User: A tryptophan stands at the middle of this site, with several arginines close by. The target is the bacterial SCP orthologue domain-containing protein from Bifidobacterium, perhaps one domain of it, and the binder is a nanobody. These are the starting sequences.
Target: MASILSKDLPEGESALARWRDAATAGDDVDALPRRTWAMATRYALYLMERRAPGEGVEVRVAPWGAIKILEGPASDPHNLTPPDVIELEPDVWLRLVCGITTWDEERDAGHISAVGERDDLSDLLPLV
Starting nanobody: EVQLVESGGGLVQAGGSLRLSCVASGISDDDFYMAWYRQPPGNERDWVATIAYDTPFYADSVKGRFTVSRDNAKNTLYLQMNSLEPEDTATYYCWDEDNDIWGQGTLVTVSS

Modelled complex:
């Protein structure tokens, strides 16, 4: 289940476009409304979920949303094969999604928290 | 006029449990993006947990101890807090993102 409702997809698309336009224009993205950050983040997560559907890797962008992507190992109720986890701050996530920075740049800056073998999403980015 | 009323706060010993409630009134449709925040004494408001649709997310400091849930029939958001620690002492706020409305908060005090 994606972190964004189907009825909100148009708002999400608009929010991501607004965030991208501000970031590429050199405007202060921190001045954007909290709702714009939330919906941009969720819409971008939706795009990635559609691009790489699966249950193998959790991508978490707190506090706005999380998805699971890529094929994963068979799960066991007792957690014998826990999923891999990638955690990003919203600004890091949106920069990557919009192609403002690359995966390697953010990883080298220490901005990517990843646990597990599937810890590199560079082939899936940018999304817009 | 959407209004949020939090309840369930109080004084509790470390290791104890509390369940907070946030009743949303004045809405005609369900709000799907709701969250709990908390403000420790003398500190800024920190995010605790969010429920988006039926998917919960948690701050690292509360994972495994807190559970956010909702009862759509009652328009109520819950925060079950287990294994409470003195660091959980704060005023807890409910936030309805769709309407950008905050409750007035409910105080939780955890004594050692």
């Amino acid at each position: 289940m994606a972190s964004i409702l189907s009825k909100d997809l148009p708002e999400g698309e608009s929010a991501l476009a607004r965030w991208r336009d501000a970031a590429t224009a050199g405007d202060d993205v921190d001045a954007l409304p909290r709702r714009t950050w939330a919906m941009a983040t969720r819409y971008a997560l939706y795009l990635m979920e559609r691009r790489a559907p699966g249950e193998g890797v959790e991508v978490r962008v707190a506090p706005w949303g999380a998805i699971k992507i890529l094929e994963g190992p068979a799960s066991d109720p007792h957690n014998l094969t826990p999923p891999d986890v990638i955690e990003l701050e919203p600004d890091v996530w949106l920069r990557l999604v919009c192609g403002i920075t690359t995966w390697d740049e953010e990883r080298d800056a220490g901005h990517i928290s990843a646990v597990g073998e599937r810890d590199d999403l560079s082939d899936l980015l940018p999304l817009v | 006029e959407v209004q949020l009323v939090e309840s369930g706060g109080g004084l509790v010993q470390a290791g104890g449990s509390l369940r907070l409630s946030c009743v949303a009134s004045g809405i005609s449709d369900d709000d799907f993006y709701m969250a709990w925040y908390r403000q420790p004494p003398g500190n800024e408001r920190d995010w605790v947990a969010t429920i988006a649709y039926d998917t919960p997310f948690y701050a690292d400091s509360v994972k495994g101890r807190f559970t956010v849930s909702r009862d759509n029939a009652k328009n109520t958001l819950y925060l079950q807090m287990n294994s409470l620690e003195p660091e959980d002492t704060a005023t807890y706020y409910c936030w309805d993102e769709d309407n950008d409305i905050w409750g007035q908060g409910t105080l939780v005090t955890v004594s050692s």
What does the nanobody put against that tryptophan?

Reply: The tryptophan is the target's Trp64. The binder's Phe57, in CDR2, and Trp95, in CDR3, both pack against it. Around it, the binder's Glu97 and Asp98 in CDR3 pair with target arginines, while Phe32 and Tyr33 in CDR1 reach the target's Leu5. Binder numbers simply count along the chain. All of this, structures and outcomes alike, is computed by a structure prediction model; no experiment has checked it.

User: Start with Phe32Leu + Phe57Tyr. Phe32 packs on the target's Leu5, and Phe57 lies over Trp64, Gly65 and Ala66. How would you rate the pair as a modification to the binder's binding?

Reply: Harmful, most likely: predicted binding is worse, so the starting design remains the running best. The model can't settle on a placement for this mutant, so the new contacts are unknown. Tyrosine adds a polar hydroxyl where Phe57 had only nonpolar packing, which may suit the spot less well, but the two changes can't be separated.

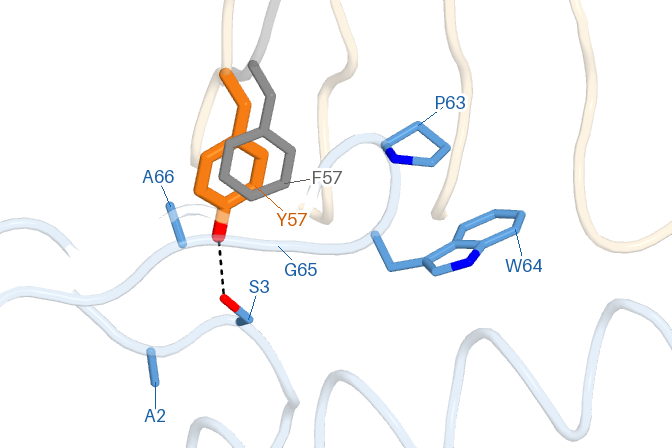
The binder's Phe57Tyr change, with the old side chain in gray, the new one in orange, and the target's Ala2, Ser3, Pro63, Trp64, Gly65 and Ala66 in blue. Each close-up shows one of several predicted models, with close polar atoms joined by dashes; a bond that most other predictions lack is treated as absent in the text.

User: Does Tyr33Val + Phe57Tyr reduce how well the binder holds onto the target?

Reply: Yes, the predicted hold is greatly reduced, and the starting design stays in front. Tyr33's side chain hydrogen-bonds to Leu5's backbone and to Asp8, and packs on Leu5 and Arg42. Valine's side chain can't form hydrogen bonds, which may contribute. Again the mutant has no reliable modelled position, and Phe57Tyr may share the blame.

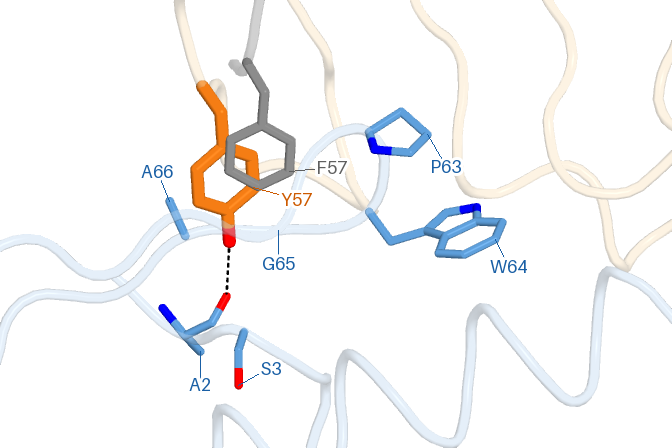
The binder's Phe57Tyr change, this time made alongside Tyr33Val, near the target's Ala2, Ser3, Pro63, Trp64, Gly65 and Ala66.

User: Would the Tyr33Arg + Phe57Ser mutant bind the target less well than the running best?

Reply: Yes, far less well, by prediction, so nothing is carried forward. Arginine brings a positive charge to a place where Tyr33 touches the target's Arg42, and serine gives up the aromatic ring that covers Trp64. Either loss could matter, though that is inference: the model offers no dependable interface for the mutant.

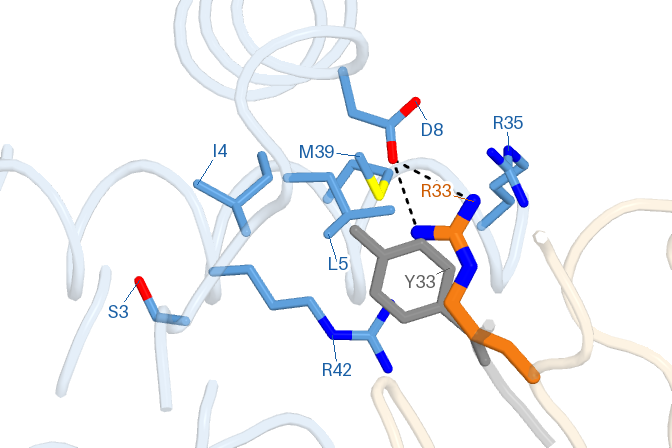
The binder's Tyr33Arg change, near the target's Ser3, Ile4, Leu5, Asp8, Arg35, Met39 and Arg42.

User: Ala52 in CDR2 has no steady contact with the target. Where does the Ala52His mutant stand relative to the running best in terms of binding the target?

Reply: Ahead of it, by prediction, and it becomes the new running best. His52's side chain gains a hydrogen bond to the backbone of the target's Trp64. The binder's Tyr37 stops packing on Arg34 but keeps its hydrogen bond there. A likely reason for the gain is that histidine offers a polar group where alanine had none.

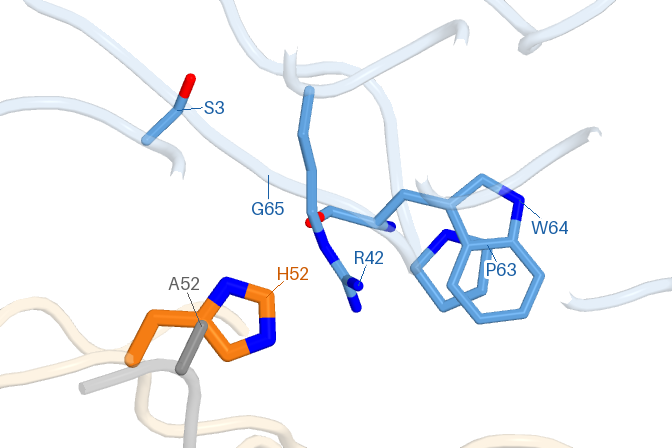
The binder's Ala52His change, near the target's Ser3, Arg42, Pro63, Trp64 and Gly65.

User: With His52 in place, Tyr33 also packs on Asp8 and Met39, and Tyr53 in CDR2 packs on Met1. How would you rate Tyr33Leu + Tyr53Gly?

Reply: Harmful, most likely, and by a large margin, so the His52 design stays the running best. Leucine is nonpolar and can't replace Tyr33's hydrogen bonds, while glycine has no side chain to cover Met1. Those losses are plausible causes, but the pair gives no way to divide them, and the mutant's placement is too uncertain to read.

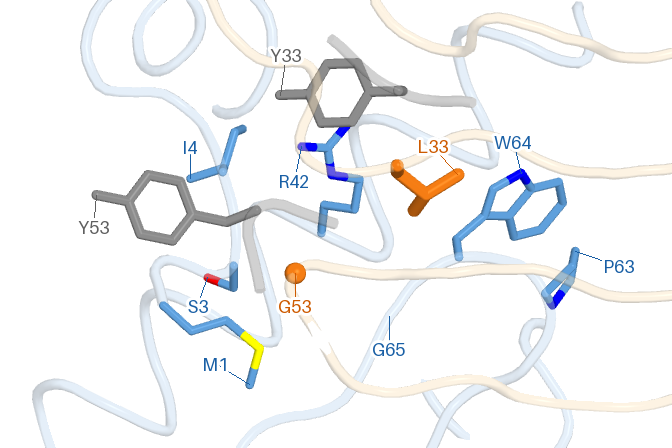
The binder's Tyr33Leu and Tyr53Gly changes, near the target's Met1, Ser3, Ile4, Arg42, Pro63, Trp64 and Gly65.

User: Does Tyr33Asp, on its own, reduce how well the binder holds onto the target?

Reply: Yes, the predicted hold is reduced severely, and the running best is unchanged. Here position 33 is tested alone. Aspartate loses the aromatic ring and brings a negative charge near the target's Asp8, so repulsion is a reasonable suspicion, even with Arg42 nearby. No trustworthy contacts are available to confirm it.

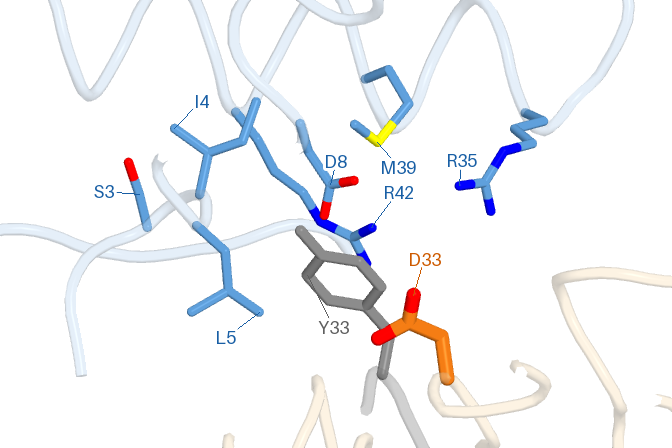
The binder's Tyr33Asp change, near the target's Ser3, Ile4, Leu5, Asp8, Arg35, Met39 and Arg42.

User: Would the Tyr33Ala mutant bind the target less well than the running best?

Reply: No, about as well, by prediction; with no gain, the running best stays. Ala33 keeps only a light touch on Arg42, but the whole binder shifts. Asp31 now forms a salt bridge with the target's Lys7, Trp47 packs on Arg60, and Tyr53 hydrogen-bonds to Asp8. These new contacts probably offset the loss of tyrosine's.

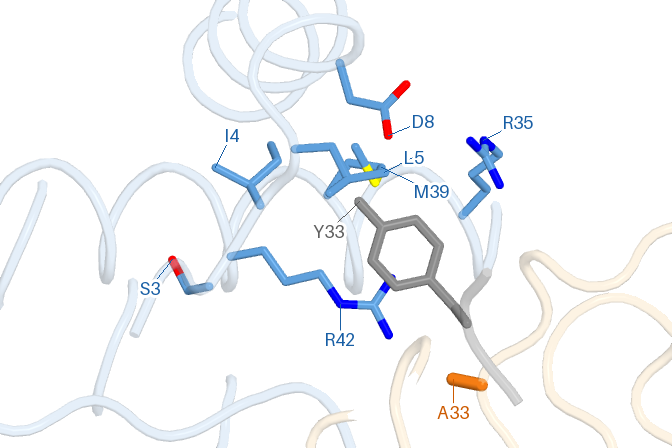
The binder's Tyr33Ala change, near the target's Ser3, Ile4, Leu5, Asp8, Arg35, Met39 and Arg42.

User: Where does the Tyr33Ile mutant stand relative to the running best?

Reply: Far behind it, by prediction, so it is set aside. Isoleucine, like alanine, lacks tyrosine's hydrogen-bonding group, so that loss alone can't explain why the two differ. Isoleucine is bulkier and may not allow the same shift, but with no settled pose the contacts leave this open.

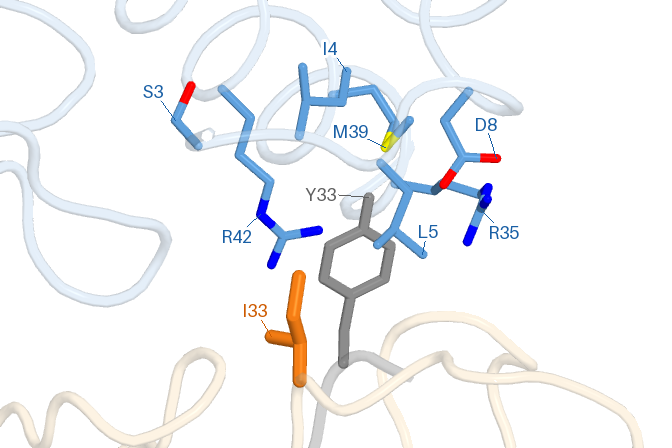
The binder's Tyr33Ile change, near the target's Ser3, Ile4, Leu5, Asp8, Arg35, Met39 and Arg42.

User: Now CDR3. Glu97 forms salt bridges with the target's Arg35 and Arg42, and Asp98 forms one with Arg35 while sitting near the like-charged Asp8. How would you rate Glu97Gln + Asp98Phe?

Reply: Harmful, most likely, and strongly so; the running best holds. Together the changes remove two neighboring negative charges that face arginines, which plausibly leaves those arginines without partners. Which change costs more is unknown, and the mutant's own interface can't be modelled with confidence.

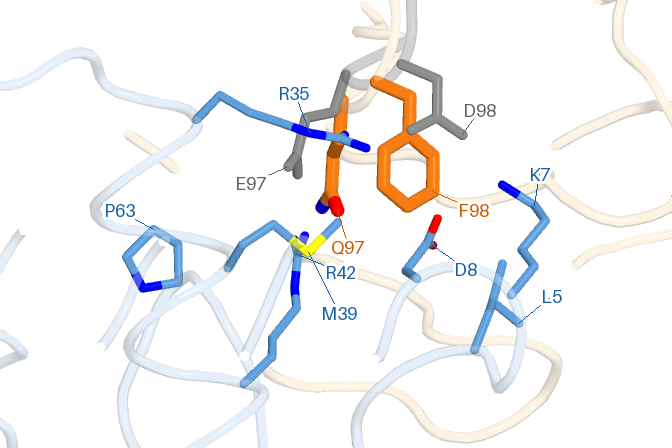
The binder's Glu97Gln and Asp98Phe changes, laid onto the earlier design's pose, near the target's Leu5, Lys7, Asp8, Arg35, Met39, Arg42 and Pro63.

User: Does His52Tyr + Glu97Tyr reduce how well the binder holds onto the target?

Reply: Yes, the hold is predicted to be much weaker, and His52 and Glu97 both stay. The mutant puts at risk His52's hydrogen bond to Trp64's backbone and gives up Glu97's charge opposite Arg35 and Arg42. Losing that charge may hurt, but neither change is isolated and no clear pose emerges.

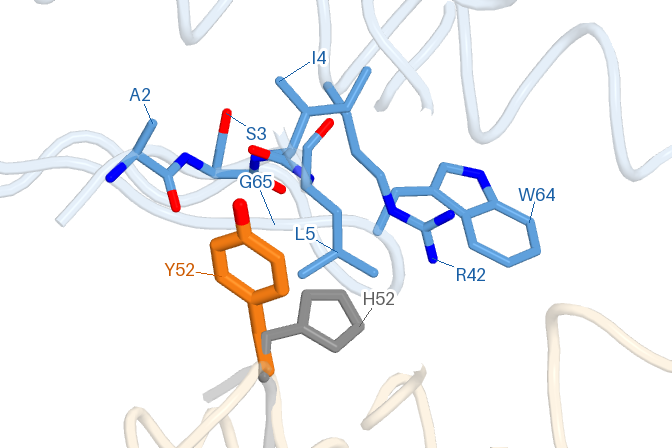
The binder's His52Tyr change, laid onto the earlier design's pose, near the target's Ala2, Ser3, Ile4, Leu5, Arg42, Trp64 and Gly65.

User: Would the Tyr53Gly + Asp54Glu mutant bind the target less well than the running best? Tyr53 packs on Met1, and its CDR2 neighbor Asp54 has no steady contact.

Reply: No, it would bind better, by prediction, and both changes are carried forward. The contacts don't explain why: Gly53 gives up the packing on Met1, and Glu54 touches nothing steadily. The gain belongs to the pair, since neither change is tested alone.

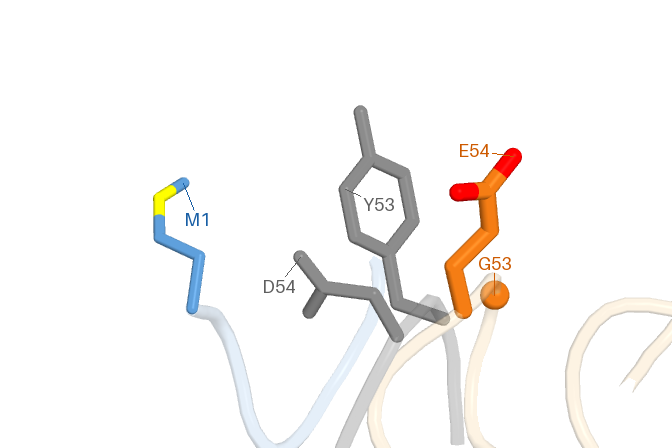
The binder's Tyr53Gly and Asp54Glu changes, near the target's Met1.

User: Where does the Glu97Asp mutant stand relative to the running best?

Reply: Ahead of it, by prediction, so Asp97 joins the running best. The shorter side chain keeps the salt bridges with Arg35 and Arg42 and adds one with Arg34, while residue 97's backbone hydrogen-bonds to Arg34. Asp100 also gains a salt bridge with Arg34. Tyr33 loses its packing on Met39, and Tyr37 its hydrogen bond to Arg34. The added charge pairing probably outweighs those losses.

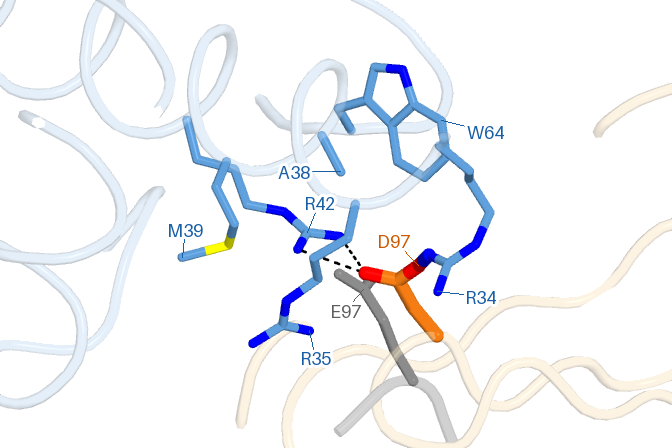
The binder's Glu97Asp change, near the target's Arg34, Arg35, Ala38, Met39, Arg42 and Trp64.

User: How would you rate Phe32Asp + Tyr33Ala in this background?

Reply: Harmful, most likely, and heavily so; the running best is kept. Asp32 finds no steady contact in place of Phe32's packing on Leu5, and Ala33 only grazes Arg42. The binder shifts, losing His52's hydrogen bond to Trp64's backbone and Asp97's salt bridge with Arg35. Those losses fit the drop, but can't be assigned to one change.

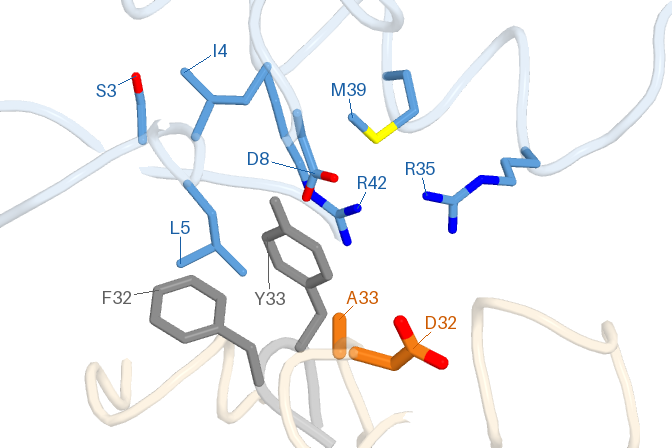
The binder's Phe32Asp and Tyr33Ala changes, near the target's Ser3, Ile4, Leu5, Asp8, Arg35, Met39 and Arg42.

User: Trp95 packs on the target's Arg34 and Trp64. Does Trp95Lys + Asp97Tyr reduce how well the binder holds on?

Reply: Yes, the predicted hold falls sharply, and neither change is kept. Lysine adds a positive charge beside Arg34 just as Asp97's negative charge disappears, so repulsion is a plausible cause. The model gives no firm pose, and the pair leaves the individual effects unknown.

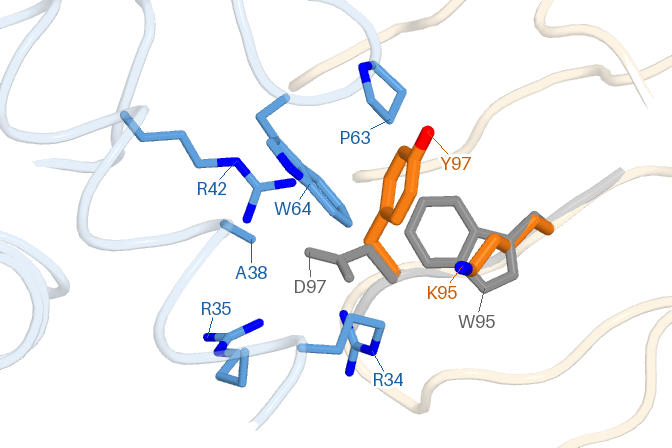
The binder's Trp95Lys and Asp97Tyr changes, laid onto the earlier design's pose, near the target's Arg34, Arg35, Ala38, Arg42, Pro63 and Trp64.

User: Would the Asp97Met mutant bind the target less well than the running best, given the three salt bridges Asp97 makes?

Reply: No, it would bind better, by prediction, and Met97 is carried forward. The salt bridges from position 97 go, but its backbone hydrogen bond to Arg34 remains, and Met97 packs on Pro63 and Trp64. Tyr33 regains packing on Leu5 and Met39, and His52 packs on Ala2. A nonpolar side chain probably suits the Pro63 and Trp64 surface, with Asp98 and Asp100 still supplying negative charge nearby.

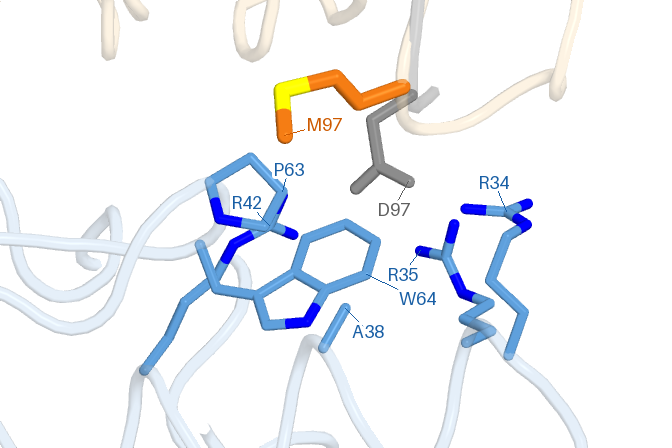
The binder's Asp97Met change, near the target's Arg34, Arg35, Ala38, Arg42, Pro63 and Trp64.

User: Phe32 now only brushes Leu5. Where does the Phe32Ala mutant stand relative to the running best?

Reply: Behind it, by prediction, so Phe32 stays. Ala32 has no steady contact. His52 gains a hydrogen bond to Ser3's backbone, but His52, Thr55 and Phe57 all lose their packing on Ala2. The lost packing probably outweighs the new bond.

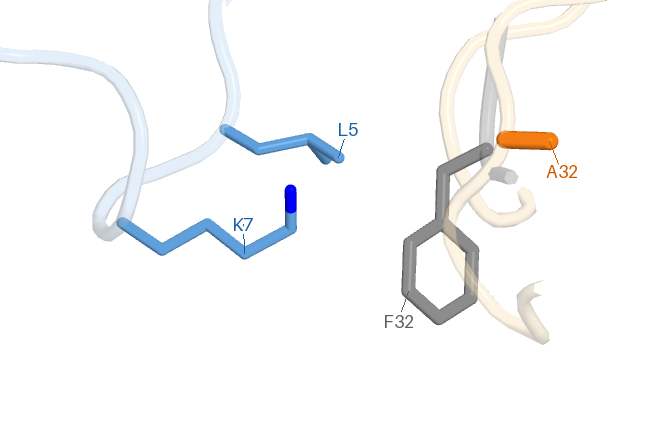
The binder's Phe32Ala change, near the target's Leu5 and Lys7.

User: Which design is the overall best, then?

Reply: The Met97 design, which carries Ala52His, Tyr53Gly, Asp54Glu and Glu97Met relative to the start. Its predicted binding is far better than the starting design's, and its modelled interface is confident.
Final nanobody: EVQLVESGGGLVQAGGSLRLSCVASGISDDDFYMAWYRQPPGNERDWVATIHGETPFYADSVKGRFTVSRDNAKNTLYLQMNSLEPEDTATYYCWDMDNDIWGQGTLVTVSS

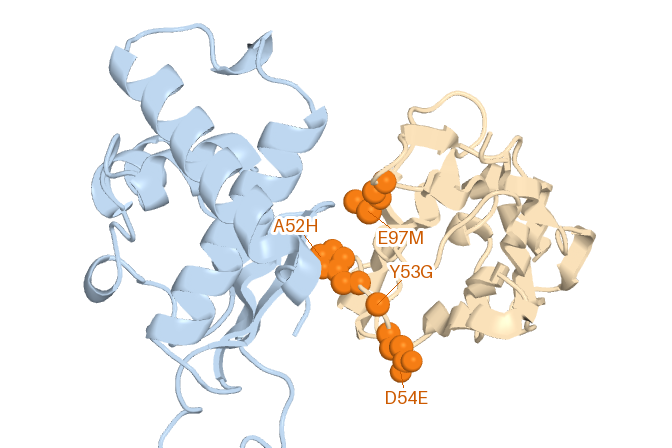
The whole final complex, with the target in pale blue, the binder in pale orange, and the side chains that differ from the start as orange spheres.

User: What does this target want from a binder?

Reply: The predictions favor a polar side chain at 52 that can reach Trp64's backbone, as His52 does, and aromatic residues at 57 and 95 around Trp64. The evidence for those two aromatics comes only from paired changes.

At 33, tyrosine is the safest choice: it bonds to Leu5's backbone and Asp8. Aspartate and isoleucine fail alone, while alanine is tolerated once, through a shifted pose. Phe32 is worth keeping despite its light contact.

At 97, aspartate improves on glutamate, and methionine improves on aspartate by packing on Pro63 and Trp64. That doesn't make charge dispensable: Asp98 pairs with Arg35 and Arg42, and Asp100 with Arg34. Avoid stripping negative charge from 97 and 98 together, or adding positive charge beside the arginines. Gly53 with Glu54 is favored as a pair, for reasons the contacts don't show.